The target is a barstar (barnase inhibitor) domain-containing protein from Actinomycetes. Its binding site is a patch of helices and loops, where aromatic and small nonpolar residues lie beside several arginines.

Target sequence: MASGPDALDRRYGQGVRTDRQGRADQPWQRRWTWNRGILDLWFTGRPTEPNLWARYDRRLRHEWAGVAPAHRQFDVPDQPAGTAFDLDGRFVTDVEGFYCAIGEAINGPGGYFGWNLDALHDRLRGRWGAQAPFRLVWHASAVARQHLVAGYDRHRNAPAVTLDSLLQMFAEHGVEVDLR

Starting minibinder, 93 residues: MSFDELMEELYELIEEFAEIVEKDPPDKKKVSKIVKKIVSVSDQLIDILKNEGGTEEDKKDVGHAIMMAMFLASGLPGDALDKIEKAYAKLMQ

This is the structural model for those sequences.
Amino acid sequence: MASGPDALDRRYGQGVRTDRQGRADQPWQRRWTWNRGILDLWFTGRPTEPNLWARYDRRLRHEWAGVAPAHRQFDVPDQPAGTAFDLDGRFVTDVEGFYCAIGEAINGPGGYFGWNLDALHDRLRGRWGAQAPFRLVWHASAVARQHLVAGYDRHRNAPAVTLDSLLQMFAEHGVEVDLR
Amino acid sequence: MSFDELMEELYELIEEFAEIVEKDPPDKKKVSKIVKKIVSVSDQLIDILKNEGGTEEDKKDVGHAIMMAMFLASGLPGDALDKIEKAYAKLMQ
Repeated sequence: MASGPDALDRRYGQGVRTDRQGRADQPWQRRWTWNRGILDLWFTGRPTEPNLWARYDRRLRHEWAGVAPAHRQFDVPDQPAGTAFDLDGRFVTDVEGFYCAIGEAINGPGGYFGWNLDALHDRLRGRWGAQAPFRLVWHASAVARQHLVAGYDRHRNAPAVTLDSLLQMFAEHGVEVDLR
Repeated sequence: MSFDELMEELYELIEEFAEIVEKDPPDKKKVSKIVKKIVSVSDQLIDILKNEGGTEEDKKDVGHAIMMAMFLASGLPGDALDKIEKAYAKLMQ
């Protein structure tokens, strides 16, 4: 049984192991890992199409965002100050979708820009494709307005991350958000 | 060591690495030490696949484990990610 400390966020730490066709299970095969379908998709490199994560539920969206940084070159140059990035909001129905979407807005298909609030906050300091100040043009933002609402998030066992709380965090860090 | 024994060791090292990176800040000496072990075991697995043969599924298993290690290294300062990424690149050659 794979069990690791929660450097990776314990709420999402349990992967589903898959049986090997025609082969007896080995002890290491039962250890914790990310979803094999996601890992297989990324095996040969970064995706070249955006929004592949949108077909997944919240757990797998979180795993998608977790795999993404493994395929980034270290010290990626930031875009110039004041750059406007287009965020595709059509599928941002949960906070995990938001992290996937902003990663692709800044760094392209399969891109990464944090997978939780602490990571996002750290990414705003630069060396991951963008450094505040910058602009974020949030297309189809009504989807997030409808879904990222106040309450208790039972999936994360925490207060919900709302659209307004994200906008406040962006404003506090010099990110101008244009909701479309 | 056999392929399966090395895979078991690699997963044990990955679990240890996760514990190390959970600390804030992680102990730099422990990070350097565990990364060297992960790369060494990864290289041995890659050598088995290249010199003794293996299935595409075996290659994916090694690749998936190295990808997990790369994720753990991705937030660390220094060259931890670069070192593990080089092992991944060898696998993909």

All structures and binding effects described here were computed, not measured.

At the start, binder helix 3 lay across target Trp34, Leu39, Phe43 and Pro69, while helix 1 met target Trp28 and Arg31. Each step mutated the binder, working from the best design so far.

## Step 1: E15L+K59Q

Binder Glu15, on helix 1, formed a salt bridge with target Arg31, and Lys59, on helix 3, rested on target Phe43. With E15L+K59Q, the design was predicted to be a far looser binder than the start. No reliable pose emerged. Leucine cannot replace a salt bridge, which may have mattered, but either mutation could be responsible.

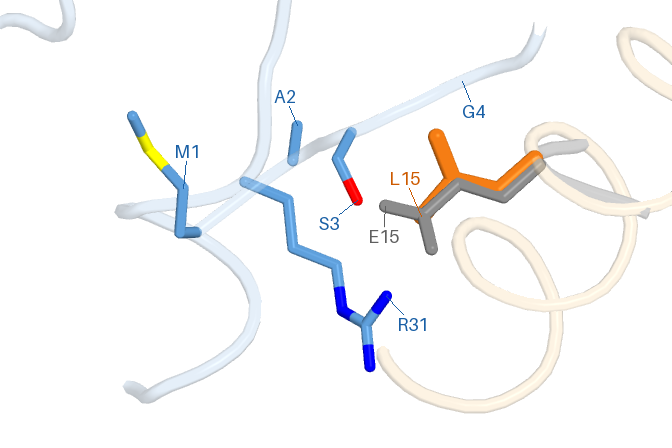
E15L overlaid on the earlier pose, old side chain gray and new orange, with target Met1, Ala2, Ser3, Gly4 and Arg31 in blue. Dashes in these pictures mark polar contacts in a single prediction; some don't hold up in repeat predictions, and the text doesn't count them.

## Step 2: F71M+D82E

Binder Phe71, on helix 3, touched target Leu8, Trp34, Gly66, Pro69 and Trp115; Asp82, on helix 4, grazed target Phe74. The prediction for F71M+D82E was a large improvement, and both mutations were carried forward.

The binder shifted, settling Met71 against target Glu63, Gly66 and Val67 and pairing Glu82 with target Arg127. Flexible methionine may fit this helical surface better than a rigid ring, though its effect was not separated from that of the new salt bridge.

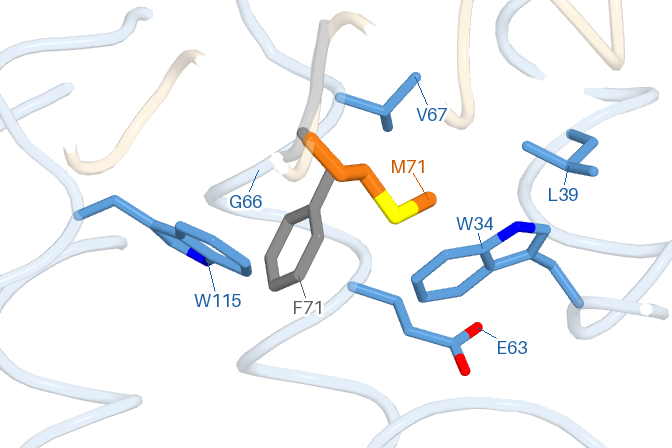
F71M in the new pose, with target Trp34, Glu63, Gly66, Val67 and Trp115.

## Step 3: M67L+M68F

On binder helix 3, Met67 contacted target Leu39, Trp42, Phe43 and Val67, and Met68 contacted target Trp32 and Trp34. The change loosened the binder's modelled hold and was dropped. Leu67 kept only target Leu39 and Val67, and Phe68 only target Trp32. Branched or rigid side chains probably followed this aromatic surface less well than the methionines.

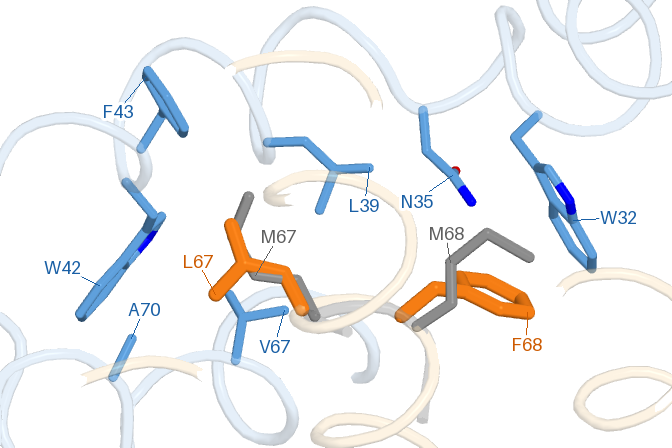
M67L+M68F with target Trp32, Leu39, Trp42, Phe43 and Val67.

## Step 4: D4S+S74L

Binder Asp4, on helix 1, brushed target Gln26 and Trp28. Ser74, on helix 3, nestled against target Gly66, Tyr112 and Trp115, hydrogen-bonding to the Gly66 backbone and, through its own backbone, to Tyr112. Put simply, D4S+S74L was predicted to make the binder stick far less tightly.

Ser4 still brushed target Trp28. In a shifted pose, Leu74 touched target Asp6, Pro69 and Tyr112 but made neither hydrogen bond, suggesting that nonpolar bulk was a poor substitute for the small hydroxyl.

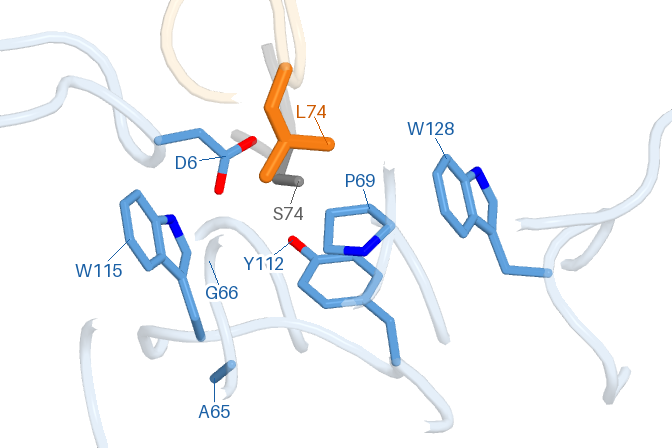
S74L with target Asp6, Gly66, Pro69, Tyr112 and Trp115.

## Step 5: V21Q+E82W

Binder Val21, on helix 1, had no lasting target contact, while Glu82 paired with target Arg127. After V21Q+E82W, the design was expected to bind far more loosely. Neither new residue engaged the target steadily, the pose moved, and binder Ser74 lost its bond to target Gly66. Removing the acid beside an arginine is a plausible cause, although V21Q may have contributed.

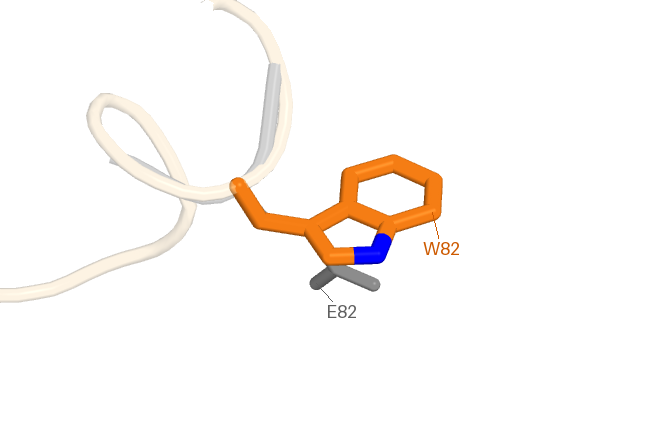
E82W in the new pose, with no target residue near enough to draw.

## Step 6: M67L+S74A

Binder Met67 lay on the patch around target Trp42, and Ser74 bonded to target Gly66 and Tyr112. The computed verdict on M67L+S74A was probably a much worse binder. Leu67 retained only target Leu39, and Ala74 merely grazed target Pro69. Alanine adds no bulk, so the missing hydroxyl may explain why this pair fared worse than the M67L pair in step 3.

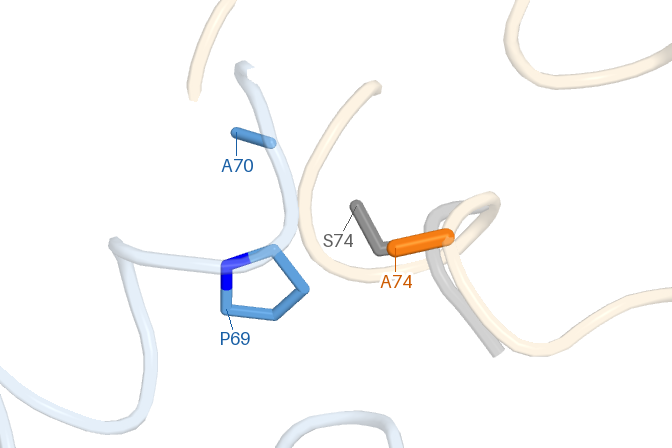
S74A in the new pose, with target Pro69 and Ala70.

## Step 7: M7I+S74K

Binder Met7, on helix 1, leaned on target Trp28, and Ser74 sat against target Gly66, Tyr112 and Trp115. M7I+S74K gave a far looser predicted binder than the best design so far. Ile7 still met target Trp28, but Lys74 found no stable partner and the binder shifted. A long, charged side chain probably could not occupy serine's snug position.

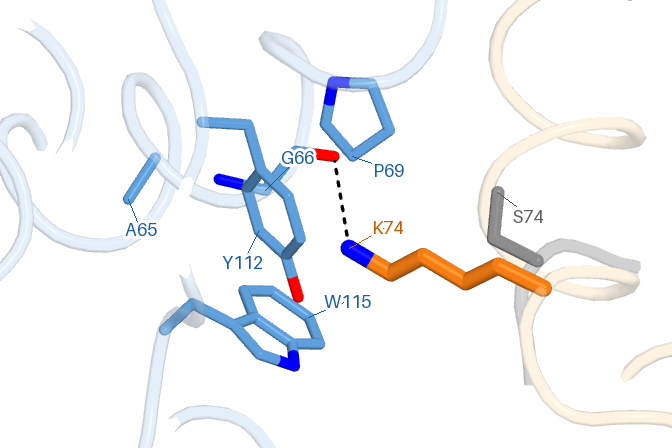
S74K in the new pose, with target Gly66, Pro69, Tyr112 and Trp115.

## Step 8: K60L+M70L

On binder helix 3, Lys60 touched target Phe43, and Met70 covered target Pro69 and Ala70. In sum, K60L+M70L was computed to be a neutral change, and it was not kept. Both leucines preserved those contacts, suggesting that a hydrocarbon surface was enough for the packing at these positions.

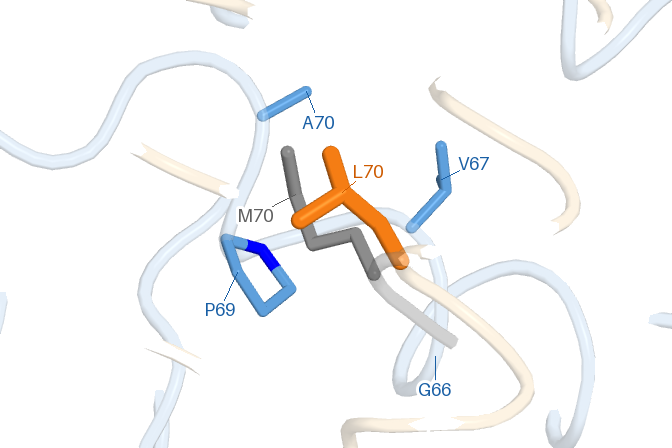
M70L with target Gly66, Val67, Pro69 and Ala70.

## Step 9: E22P+A89L

Binder Glu22, on helix 1, had no regular target partner, and Ala89, on helix 4, just reached target Phe74. The predicted effect of E22P+A89L was a far looser hold. Neither replacement made a lasting contact, and binder Met67, Met70 and Met71 lost some packing. Proline may have disturbed its helix, or leucine crowded its surroundings; the contacts do not settle which.

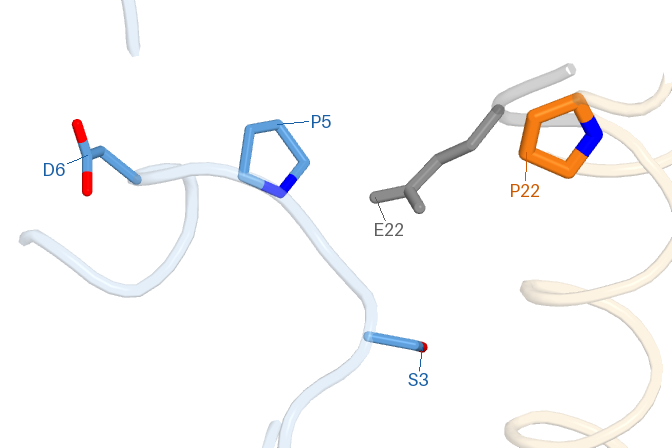
E22P with target Ser3, Pro5 and Asp6.

## Step 10: E57Q+M68F

On binder helix 3, Glu57 skimmed target Arg23 and Arg36, while Met68 lay against target Trp32 and Trp34. E57Q+M68F made the modelled binder stick less tightly. Gln57 met target Arg20, and Phe68 kept only target Trp34. As in step 3, phenylalanine failed to span both tryptophans, a possible cause, though losing a negative charge near arginines could also have hurt.

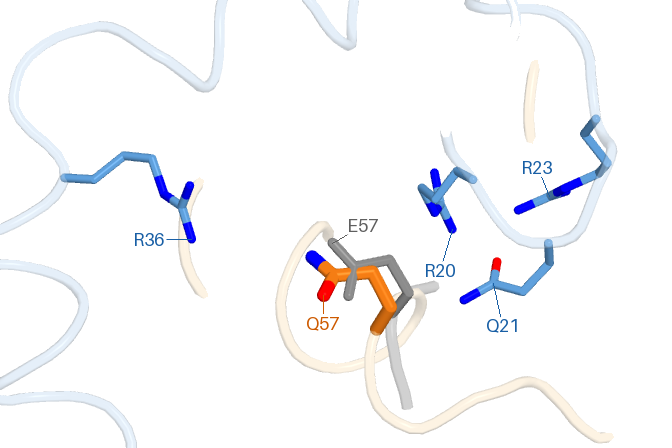
E57Q with target Arg20, Gln21, Arg23 and Arg36.

## Step 11: E82D+E85T

On binder helix 4, Glu82 paired with target Arg127, while Glu85 paired with target Arg72 and touched target Pro69, Phe74 and Trp128. After E82D+E85T, the design was predicted to bind more tightly, and it became the best design so far.

Asp82, the starting residue restored, now bridged both target Arg72 and Arg127. Thr85 hydrogen-bonded to that same Arg72 and stayed against target Pro69, and binder Ala89 settled onto target Phe74. The shorter side chains may together have let helix 4 sit closer.

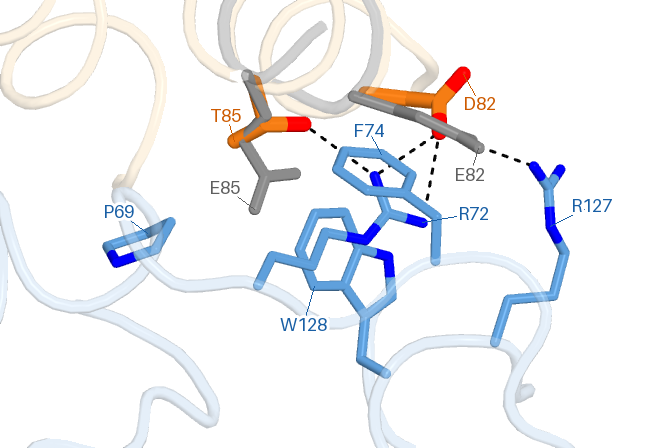
E82D+E85T with target Pro69, Arg72, Phe74, Arg127 and Trp128.

## Step 12: A18F+S74Y

Binder Ala18, on helix 1, made no persistent target contact, and Ser74 still bonded to target Gly66 and Tyr112. By prediction, A18F+S74Y was probably a far worse binder. It could not be placed reliably, so its contacts are unknown. Tyrosine has a hydroxyl, but presumably carries it too far out to mimic serine; Phe18 may also have been disruptive.

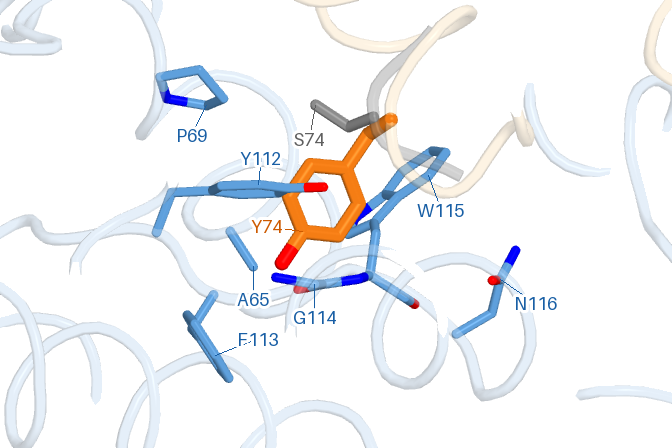
S74Y overlaid on the earlier pose, with target Ala65, Pro69, Tyr112, Trp115 and Asn116.

## Step 13: M67Y+G75H

On binder helix 3, Met67 touched target Leu39, Trp42, Phe43 and Ala70, and the Gly75 backbone hydrogen-bonded to target Asn116. M67Y+G75H produced a binder computed to be far looser than the best design so far.

In a shifted pose, Tyr67 bonded to the backbone of target Glu63 but left target Trp42 and Phe43, while His75 only grazed target Asn116. Binder Ser74 also lost its bond to target Gly66. Extra bulk at either position may have displaced the helix.

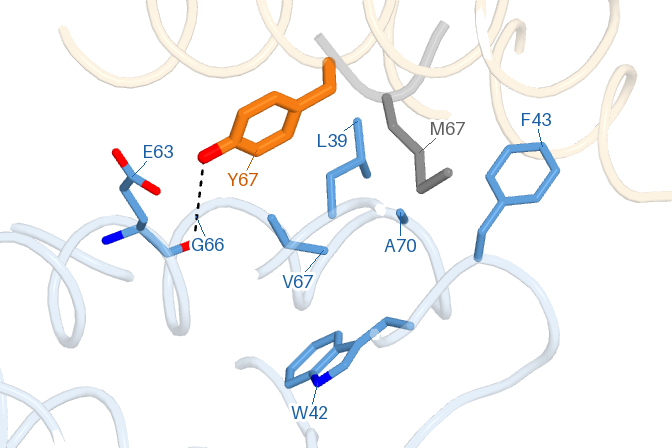
M67Y with target Leu39, Trp42, Phe43, Glu63, Gly66 and Val67.

## Step 14: E12Q+E22D

Neither Glu12 nor Glu22, on binder helix 1, consistently touched the target. E12Q+E22D amounted to a neutral change in predicted binding and was not carried forward. Gln12 brushed target Arg31 and Asp22 remained unengaged, as might be expected for conservative changes at the rim.

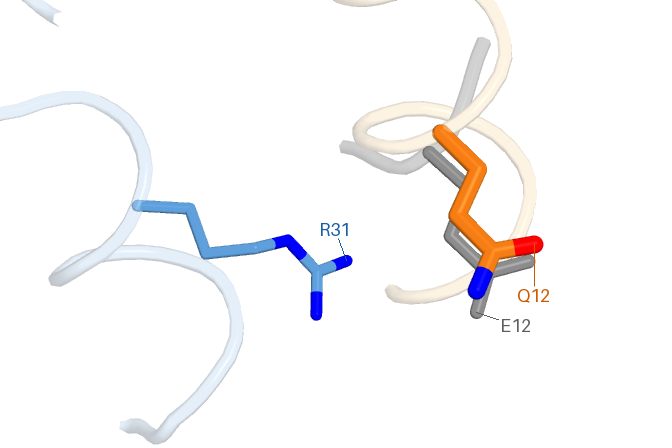
E12Q with target Arg31.

## Step 15: P77N+G78N

In the binder loop after helix 3, Pro77 rested on target Asp122, to which the Gly78 backbone hydrogen-bonded. With P77N+G78N, the predicted hold was looser. Asn77 only skimmed target Asp122 and Arg123, while Asn78 bonded to target Arg123 and Trp128 instead. Proline and glycine may have set a loop shape worth more than those new hydrogen bonds.

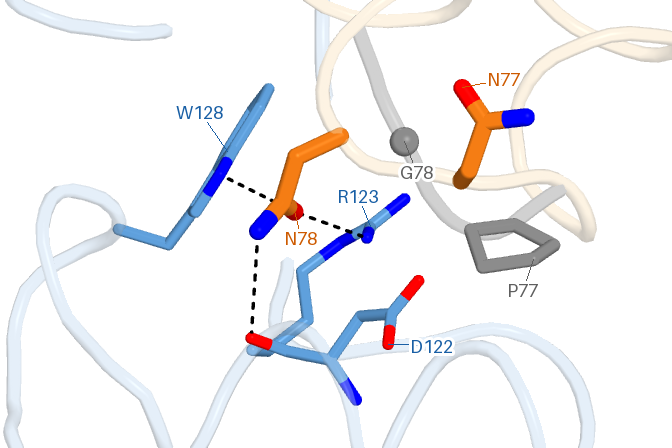
P77N+G78N with target Asp122, Arg123 and Trp128.

## What the target wants

The best design overall came from step 11. It differed from the start by F71M+E85T and was predicted to bind far better, with a confidently modelled interface.

Final sequence: MSFDELMEELYELIEEFAEIVEKDPPDKKKVSKIVKKIVSVSDQLIDILKNEGGTEEDKKDVGHAIMMAMMLASGLPGDALDKITKAYAKLMQ

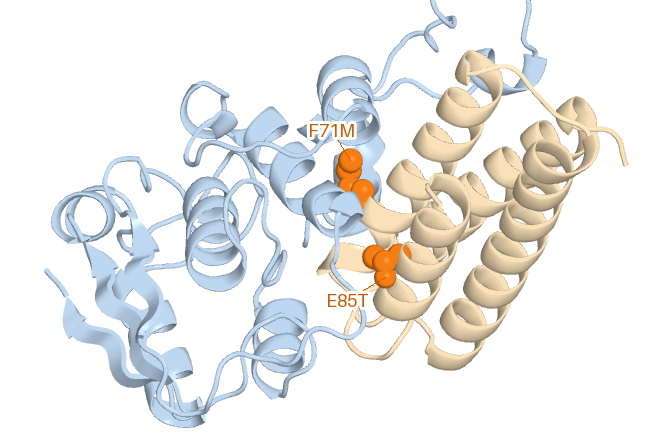
The final complex, target pale blue and binder pale orange, with side chains that differ from the start as orange spheres.

Mutations always came in pairs, so preferences at single positions are inferences. The predictions favored an interface carried by binder helix 3, with flexible methionines at 67, 68 and 71 against the target's nonpolar surface, and a small hydrogen-bonding serine at 74. Beyond these, they favored binder Gly75, Pro77 and Gly78 around the turn, an acid at 82 facing target Arg72 and Arg127, and a compact, polar threonine at 85.

Leucines at binder positions 60 and 70 were tolerated, as were conservative changes at 12 and 22. The predictions argued against replacing binder Ser74, putting leucine or tyrosine at 67 or phenylalanine at 68, removing the acids at 15 and 82, and placing proline in helix 1.